Q: The target is an alkaline proteinase inhibitor/outer membrane lipoprotein Omp19 domain-containing protein from Pararhodobacter, possibly just one domain of it.

Target sequence: MRILALLLSLAAAPAWGQSLAASLSGDWQGEGQQVGGQVWDIVLHLHADGAVVDFPDIGCAAWWQFTDHRADQVTGIEHLAAGHDLCIDQSGIRLNTDAKGGLRVTWTDPAGAVIATAALDRR

Starting minibinder: QERVEVVRRGNIEVEYARNSRFGKVIAEILDNDEDPKALKFLEQVRQQPWLREYLEDEKGLPIRFSEQ

Predicted starting complex, target first:
């Protein structure tokens, strides 16, 4: 009898304390930039389990599914809700804070290369 | 005055305010009932209680899923 250890190794992260995503919950706005120079506004409603995202200048909207929670970083996937002919669906996203309590977002392609970044402040 | 509209597609029933940001997105998606992306988004909203609550409470987009 050799393997049920895989199920035990899925032990949840410690539940004590507020997750990074929960601590960042609320409304944010700021500017993002594509690799290649395009700049755009972003409006974000962040929740412990995900986010709702609006790109008003581009005309697309999305939501984020958070897939990994670390003390200093949240990782997820961006799912488009609208604007599939204008925006990339299924980008990876990473969330970090800066030293002033601002929010930094990084978008990645499937190979992990950075394709855009944004800096946001609370509204 | 803003109107709430009810649209049904399969086992999904959506009430929405047409002139809200996500209400316009929902209305456009549901008006194209051959687009599987429209039904995918509504199913994602059903599966994410926090997203449904946010859209219902903060964006004025009451979404109701019919039971079959």

All structures and outcomes here are model predictions, untested by experiment.

The first mutant swaps the binder's leucine 39 to arginine, glutamine 48 to arginine and tryptophan 50 to valine. Is it predicted to at least match the starting design, our template?

A: No, it falls short, with no reliable placement on the target. Leu39 has no steady contact, but Gln48 rests on the target's Trp63, and Trp50, in helix 3, covers the target's His47, Asp49 to Val52, and Trp63. Valine probably cannot fill so broad a patch.

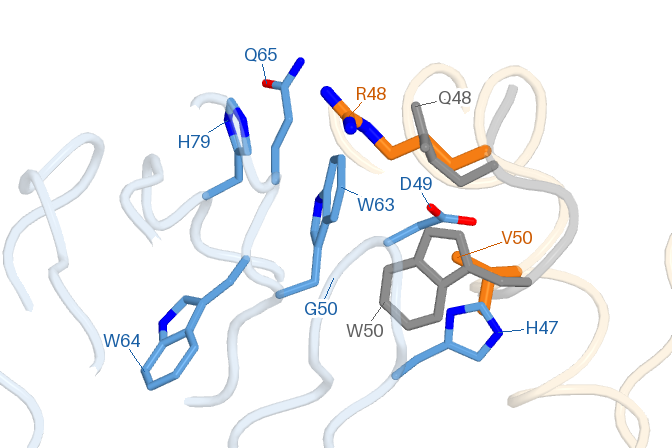
Tryptophan 50 to valine and glutamine 48 to arginine, overlaid on the template's pose near the target's His47, Asp49 and Trp63, with old side chains gray, new ones orange and target residues blue. Here and below, any dashes link polar atoms that lie close in one sampled model; a bond that most other predictions lack is treated as absent in the text.

Q: Summarise the effect of lysine 40 to asparagine, phenylalanine 41 to tyrosine and tyrosine 54 to serine.

A: Reduced predicted binding, with an uncertain pose. Lys40 only grazes the target's Gln90. Phe41, in helix 2, lies against the target's Trp63 and Ala81, and Tyr54, in helix 3, against its His45 and Val52. Adding a hydroxyl to one ring and removing the other may spoil this largely nonpolar fit.

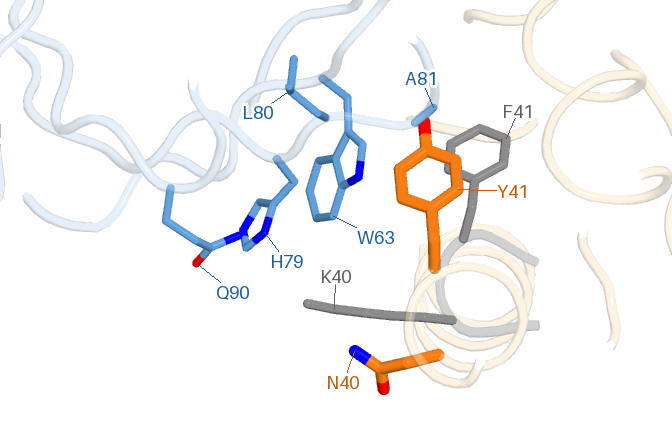
Phenylalanine 41 to tyrosine and lysine 40 to asparagine, by the target's Trp63, Ala81 and Gln90.

Q: Does phenylalanine 41 to tyrosine with glutamine 44 to methionine weaken binding?

A: Yes, it is predicted to, and no dependable pose emerges. Gln44 touches and hydrogen-bonds to the target's Trp63. Methionine is poorly suited to that bond, though Tyr41 could equally be responsible.

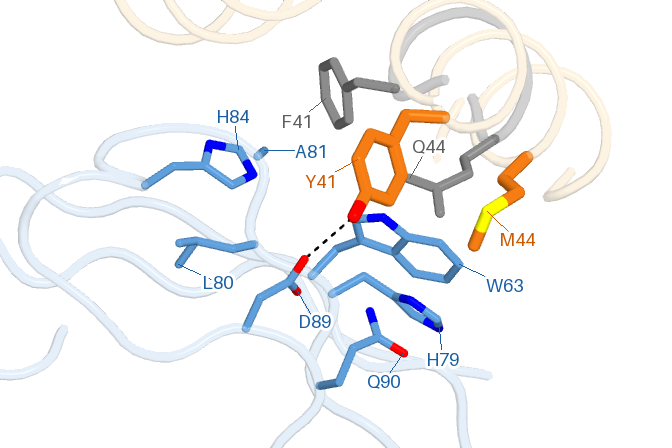
Phenylalanine 41 to tyrosine and glutamine 44 to methionine, near the target's Trp63 and Ala81.

Q: Are arginine 21 to leucine, phenylalanine 41 to asparagine and tyrosine 54 to glutamate expected to increase affinity?

A: No, a decrease is expected, and the docking is unclear. Leucine cannot keep the salt bridge from Arg21, in helix 1, to the target's Asp54, while both contacting rings give way to polar groups.

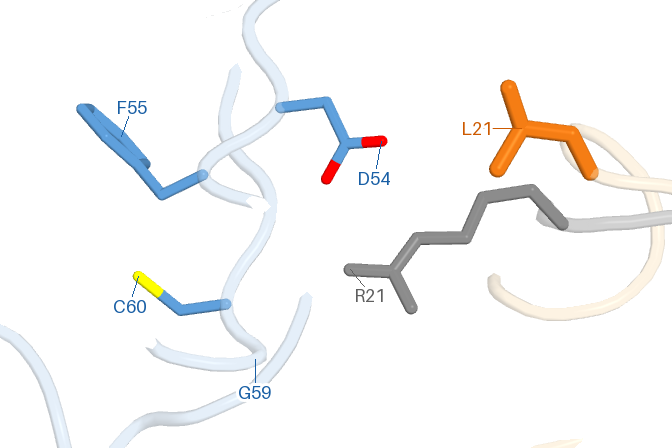
Arginine 21 to leucine, overlaid on the template's pose by the target's Asp54.

Q: Does isoleucine 29 to asparagine with leucine 51 to phenylalanine hold level with the template?

A: No, it is predicted to fall below, without a settled pose. Ile29 brushes the target's Ala81, and Leu51 meets its Trp63. Asparagine gives up nonpolar surface, and phenylalanine may be too bulky.

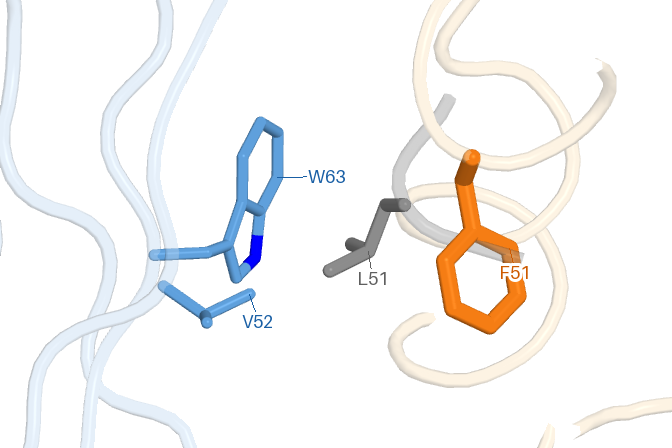
Leucine 51 to phenylalanine, near the target's Val52 and Trp63.

Q: What follows from phenylalanine 22 to tyrosine, phenylalanine 41 to leucine and leucine 51 to phenylalanine?

A: Weaker modelled binding and no trustworthy pose. Phe22 sits on the target's Val52, while Phe41 and Leu51 share its Trp63. The replacements stay largely hydrophobic, so shape may matter too.

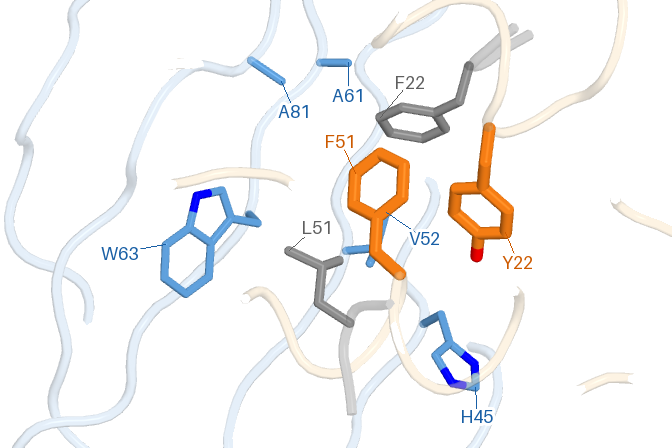
Phenylalanine 22 to tyrosine and leucine 51 to phenylalanine, overlaid on the template's pose near the target's Val52 and Trp63.

Q: Does lysine 37 to serine with leucine 51 to isoleucine weaken binding?

A: No, it is predicted to strengthen it, and this becomes the template. Where Lys37, in helix 2, leaned on the target's His84, serine hydrogen-bonds to it. Ile51 meets the target's Val52 instead of Trp63.

The pose shifts: Phe22 reaches the target's Asp54, and Trp50 gains its His45 and a hydrogen bond to His47 while leaving Asp49. The target's Trp63 loses Gln44's hydrogen bond and Gln48's contact. Either swap could drive the gain.

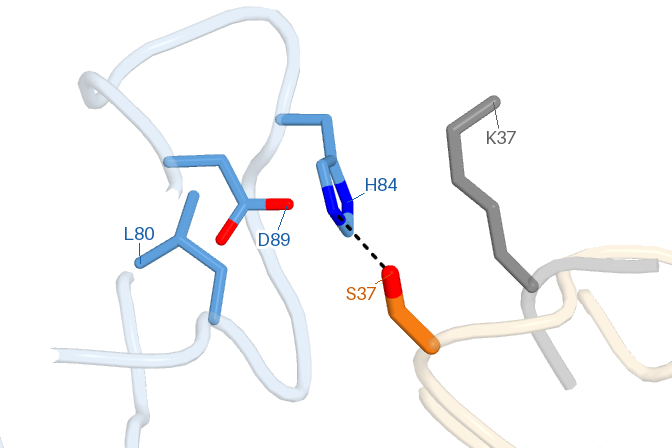
Lysine 37 to serine, by the target's Leu80, His84 and Asp89.

Q: Should phenylalanine 22 to arginine, phenylalanine 41 to tryptophan and glutamine 48 to glutamate raise affinity?

A: No, a drop is expected, in a different pose. Arg22 loses the target's Val52 and only skims Asp54, and Glu48 loses a faint contact with the target's Asp49. Trp41 leaves the target's Trp63 and Ala81 for His47 and Asp49 to Val52, ground that Trp50 holds in the template.

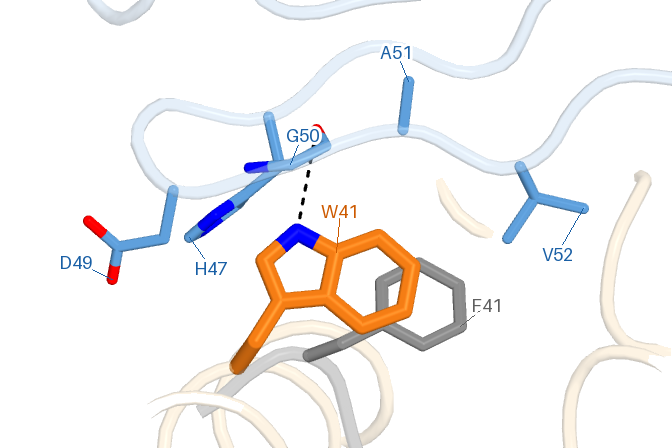
Phenylalanine 41 to tryptophan, with the old binder laid onto the new pose, by the target's His47 and Asp49 to Val52.

Q: Does glutamine 48 to lysine with lysine 59 to asparagine match the template?

A: Yes, it is predicted to surpass it, and both swaps are kept. Lys48, in a loop, turns that faint contact into a hydrogen bond with the backbone of the target's Asp49, an acidic residue that plausibly suits a positive neighbour. Trp50 also touches and hydrogen-bonds to that aspartate. Position 59 has no steady contact either way.

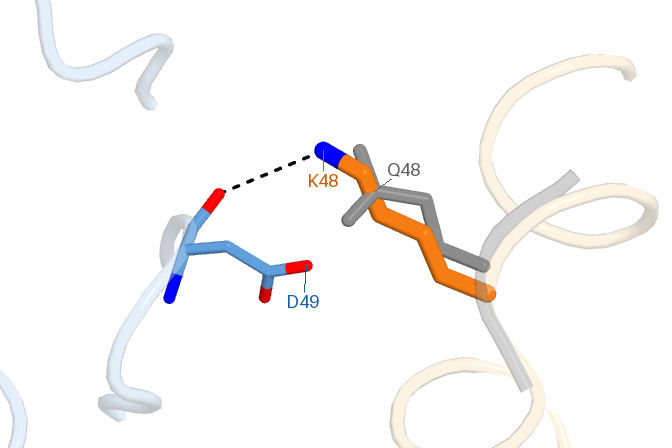
Glutamine 48 to lysine, beside the target's Asp49.

Q: Summarise valine 25 to alanine, glutamate 28 to lysine and tyrosine 54 to phenylalanine.

A: Greatly reduced predicted binding, with the pose in doubt. In helix 1, Val25 contacts the target's Ala61 and Glu28 its Ala82. Shrinking one, reversing the other's charge or removing Tyr54's hydroxyl could each contribute.

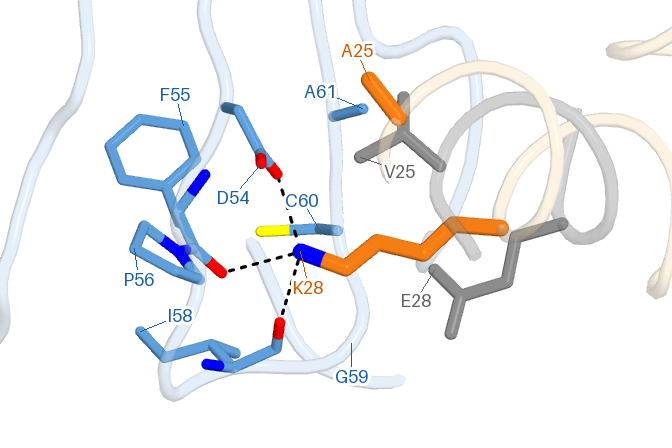
Glutamate 28 to lysine and valine 25 to alanine, near the target's Asp54, Pro56 and Ala61.

Q: Does phenylalanine 22 to tyrosine with asparagine 32 to tyrosine weaken binding?

A: Yes, sharply in the prediction, leaving no credible pose. Phe22 lies against the target's Asp54, where an added hydroxyl may not fit. Asn32, in a loop, has no steady contact, but its swap cannot be excluded as the cause.

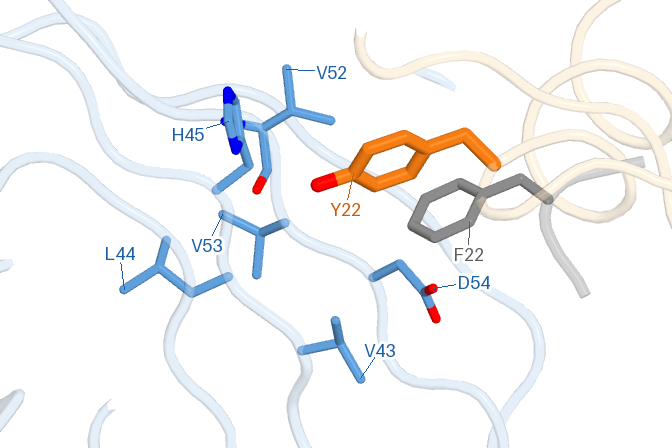
Phenylalanine 22 to tyrosine, overlaid on the template's pose near the target's Val52 and Asp54.

Q: Are arginine 21 to alanine, aspartate 35 to glutamate and phenylalanine 41 to tryptophan expected to increase affinity?

A: No, a large decrease is expected, and placement is unreliable. Alanine cannot reproduce Arg21's salt bridge to the target's Asp54 or its reach to Val43. Glutamate may misplace Asp35's hydrogen bond to the target's His84, and tryptophan may crowd the target's Trp63 and Ala81.

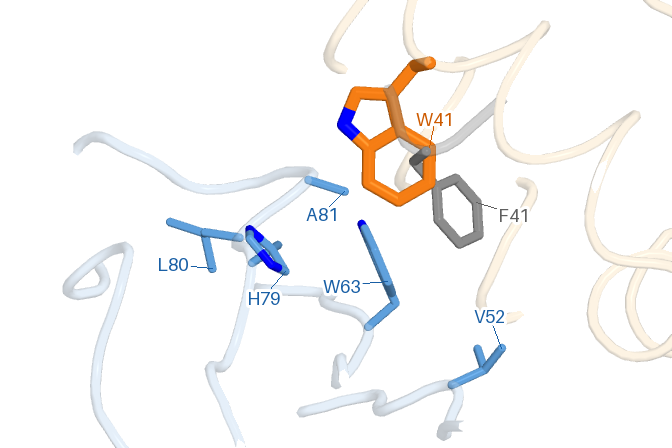
Phenylalanine 41 to tryptophan, near the target's Trp63 and Ala81.

Q: Do valine 4 to isoleucine, aspartate 31 to glutamate and serine 37 to aspartate clear the template's bar?

A: No, the prediction falls short. Positions 4 and 31 stay clear of the target. Asp37 keeps the hydrogen bond to the target's His84 but brings negative charge close to its Asp89, so repulsion is a likely reason.

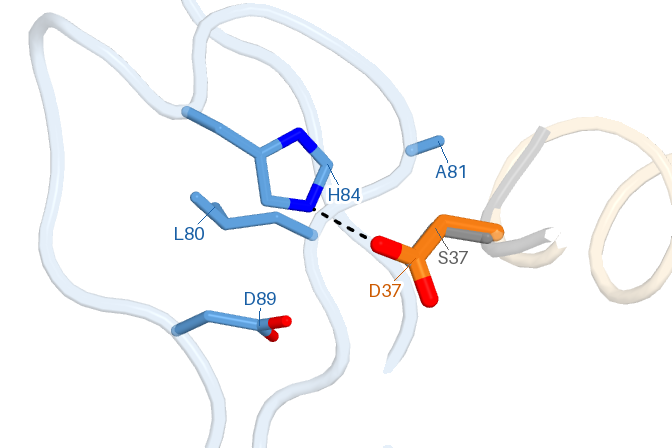
Serine 37 to aspartate, by the target's His84 and Asp89.

Q: What comes of aspartate 35 to tyrosine, lysine 40 to glutamine and proline 62 to valine?

A: Greatly enhanced predicted binding, making this the template. In the loop, Tyr35 trades a hydrogen bond to the target's His84 for packing against it. Gln40 meets the target's Trp63, where lysine made no steady contact, and position 62 remains off the interface.

Val25 gains the target's Ala82, and Ser37 adds hydrogen bonds from its own backbone to the target's Trp63 and to the backbone of the target's Leu80. Helix 2 seems better seated, though no single swap can be credited.

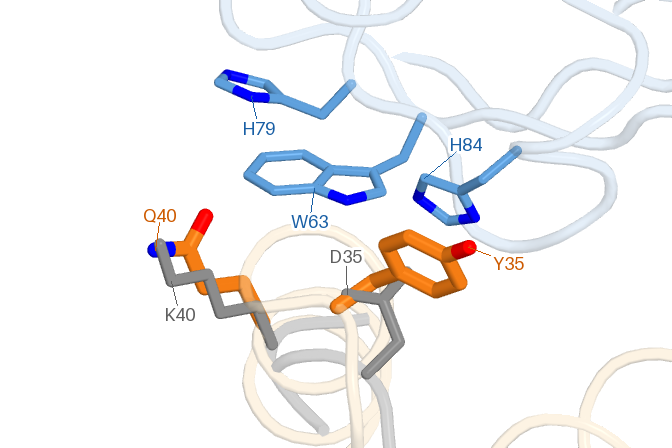
Aspartate 35 to tyrosine and lysine 40 to glutamine, by the target's Trp63 and His84.

Q: Does glutamate 5 to lysine with asparagine 59 to lysine weaken binding?

A: Yes, the predicted loss is large. Position 5 stays out of contact, and Lys59 gains a salt bridge to the target's Asp54. However, Val25 loses the target's Ala61, and the backbones of Ser37 and Ala38 lose hydrogen bonds to the target's Trp63 and Leu80, respectively. The new bridge may come at the cost of the wider fit.

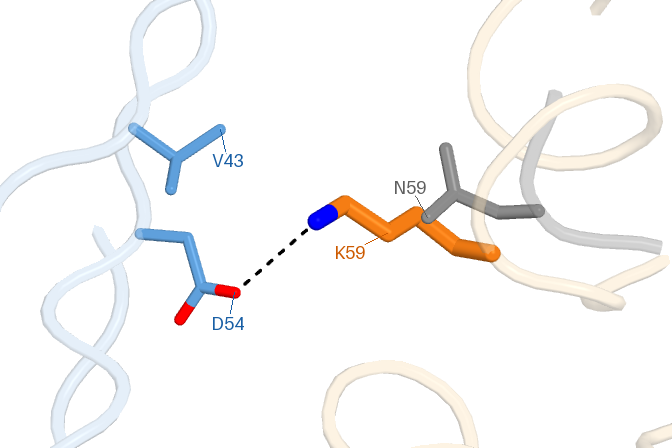
Asparagine 59 to lysine, near the target's Val43 and Asp54.

Q: Should serine 37 to alanine with glutamine 44 to leucine raise affinity?

A: No, a steep fall is expected, with no convincing pose. Ser37 touches the target's His79 and hydrogen-bonds to its His84, Asp89 and Leu80 backbone, bonds that alanine's side chain cannot make. Leucine also replaces the amide resting on the target's Trp63.

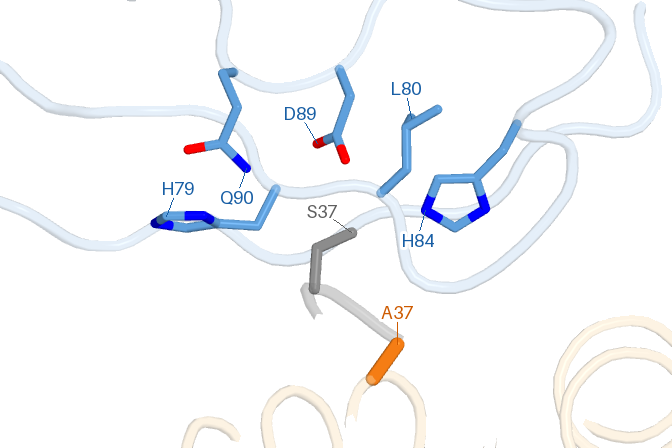
Serine 37 to alanine, overlaid on the template's pose by the target's Leu80, His84 and Asp89.

Q: Do glutamate 28 to methionine, phenylalanine 41 to leucine and tyrosine 54 to lysine keep pace with the template?

A: No, they are predicted to fall far short, with the docking unresolved. Glu28 only brushes the target's Ala82 and Gly83. Losing the rings probably matters more, since Phe41 spans the target's Val52, Trp63 and Ala81, and Tyr54 covers its His45 and Val52.

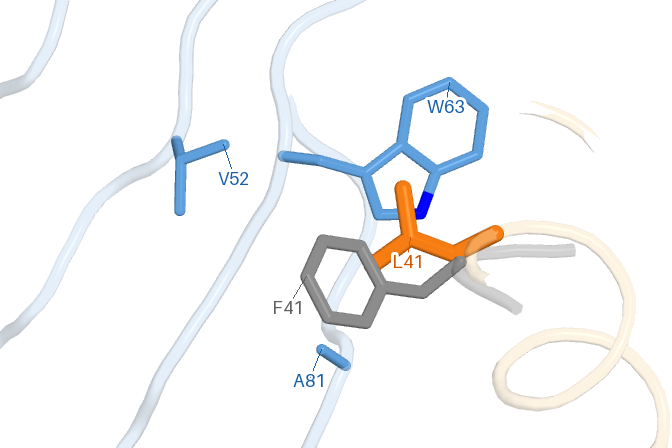
Phenylalanine 41 to leucine, overlaid on the template's pose by the target's Val52, Trp63 and Ala81.

Q: Summarise alanine 17 to proline, valine 45 to isoleucine and glutamate 56 to arginine.

A: Enhanced predicted binding, so all are kept. None of these positions steadily touches the target before or after, while Val25 loses the target's Ala61 and Ile29 its Ala81. The contacts do not explain the gain.

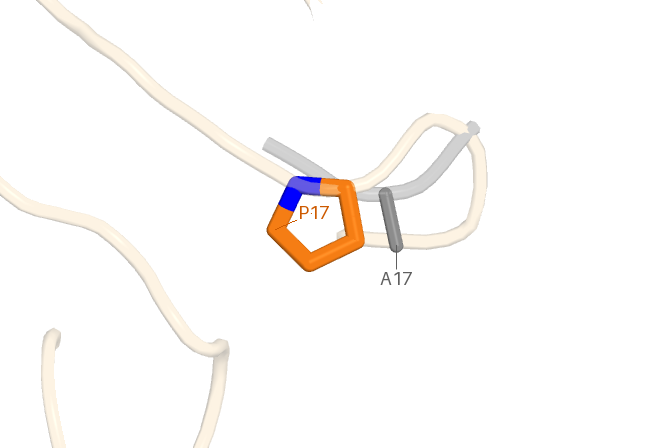
Alanine 17 to proline, with no target residue close enough to draw.

Q: Which design is best overall?

A: That last mutant, predicted to bind far better than the start, with a confidently modelled interface.

Final sequence: QERVEVVRRGNIEVEYPRNSRFGKVIAEILDNDEYPSALQFLEQIRQKPWIREYLRDENGLVIRFSEQ

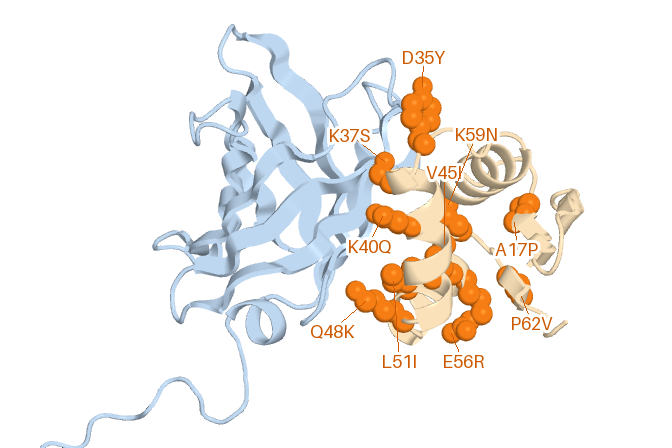
The final complex, with the target pale blue, the binder pale orange and side chains that differ from the start as orange spheres.

Q: What does this target want from a binder?

A: The predictions favor aromatic cover of its strands: the binder's Phe22, Phe41, Trp50 and Tyr54 surround the target's Val52, with Phe41 also reaching Trp63 and Trp50 reaching His47. Val25 and Ile51 add compact nonpolar contacts, and Gln40 and Gln44 lie against the target's Trp63.

At the edges, they favor a small, neutral hydrogen bonder at binder position 37, facing the target's Leu80, His84 and Asp89, and tyrosine at 35 against that histidine. Positive side chains suit 21 and 48, by the target's Asp54 and Asp49, while Glu58 pairs with the target's Arg123.

They disfavor replacing the four central aromatics, even conservatively, removing Arg21, putting aspartate or alanine at 37, or restoring lysine at 59. Every swap came with others, so these preferences are inferences from combinations.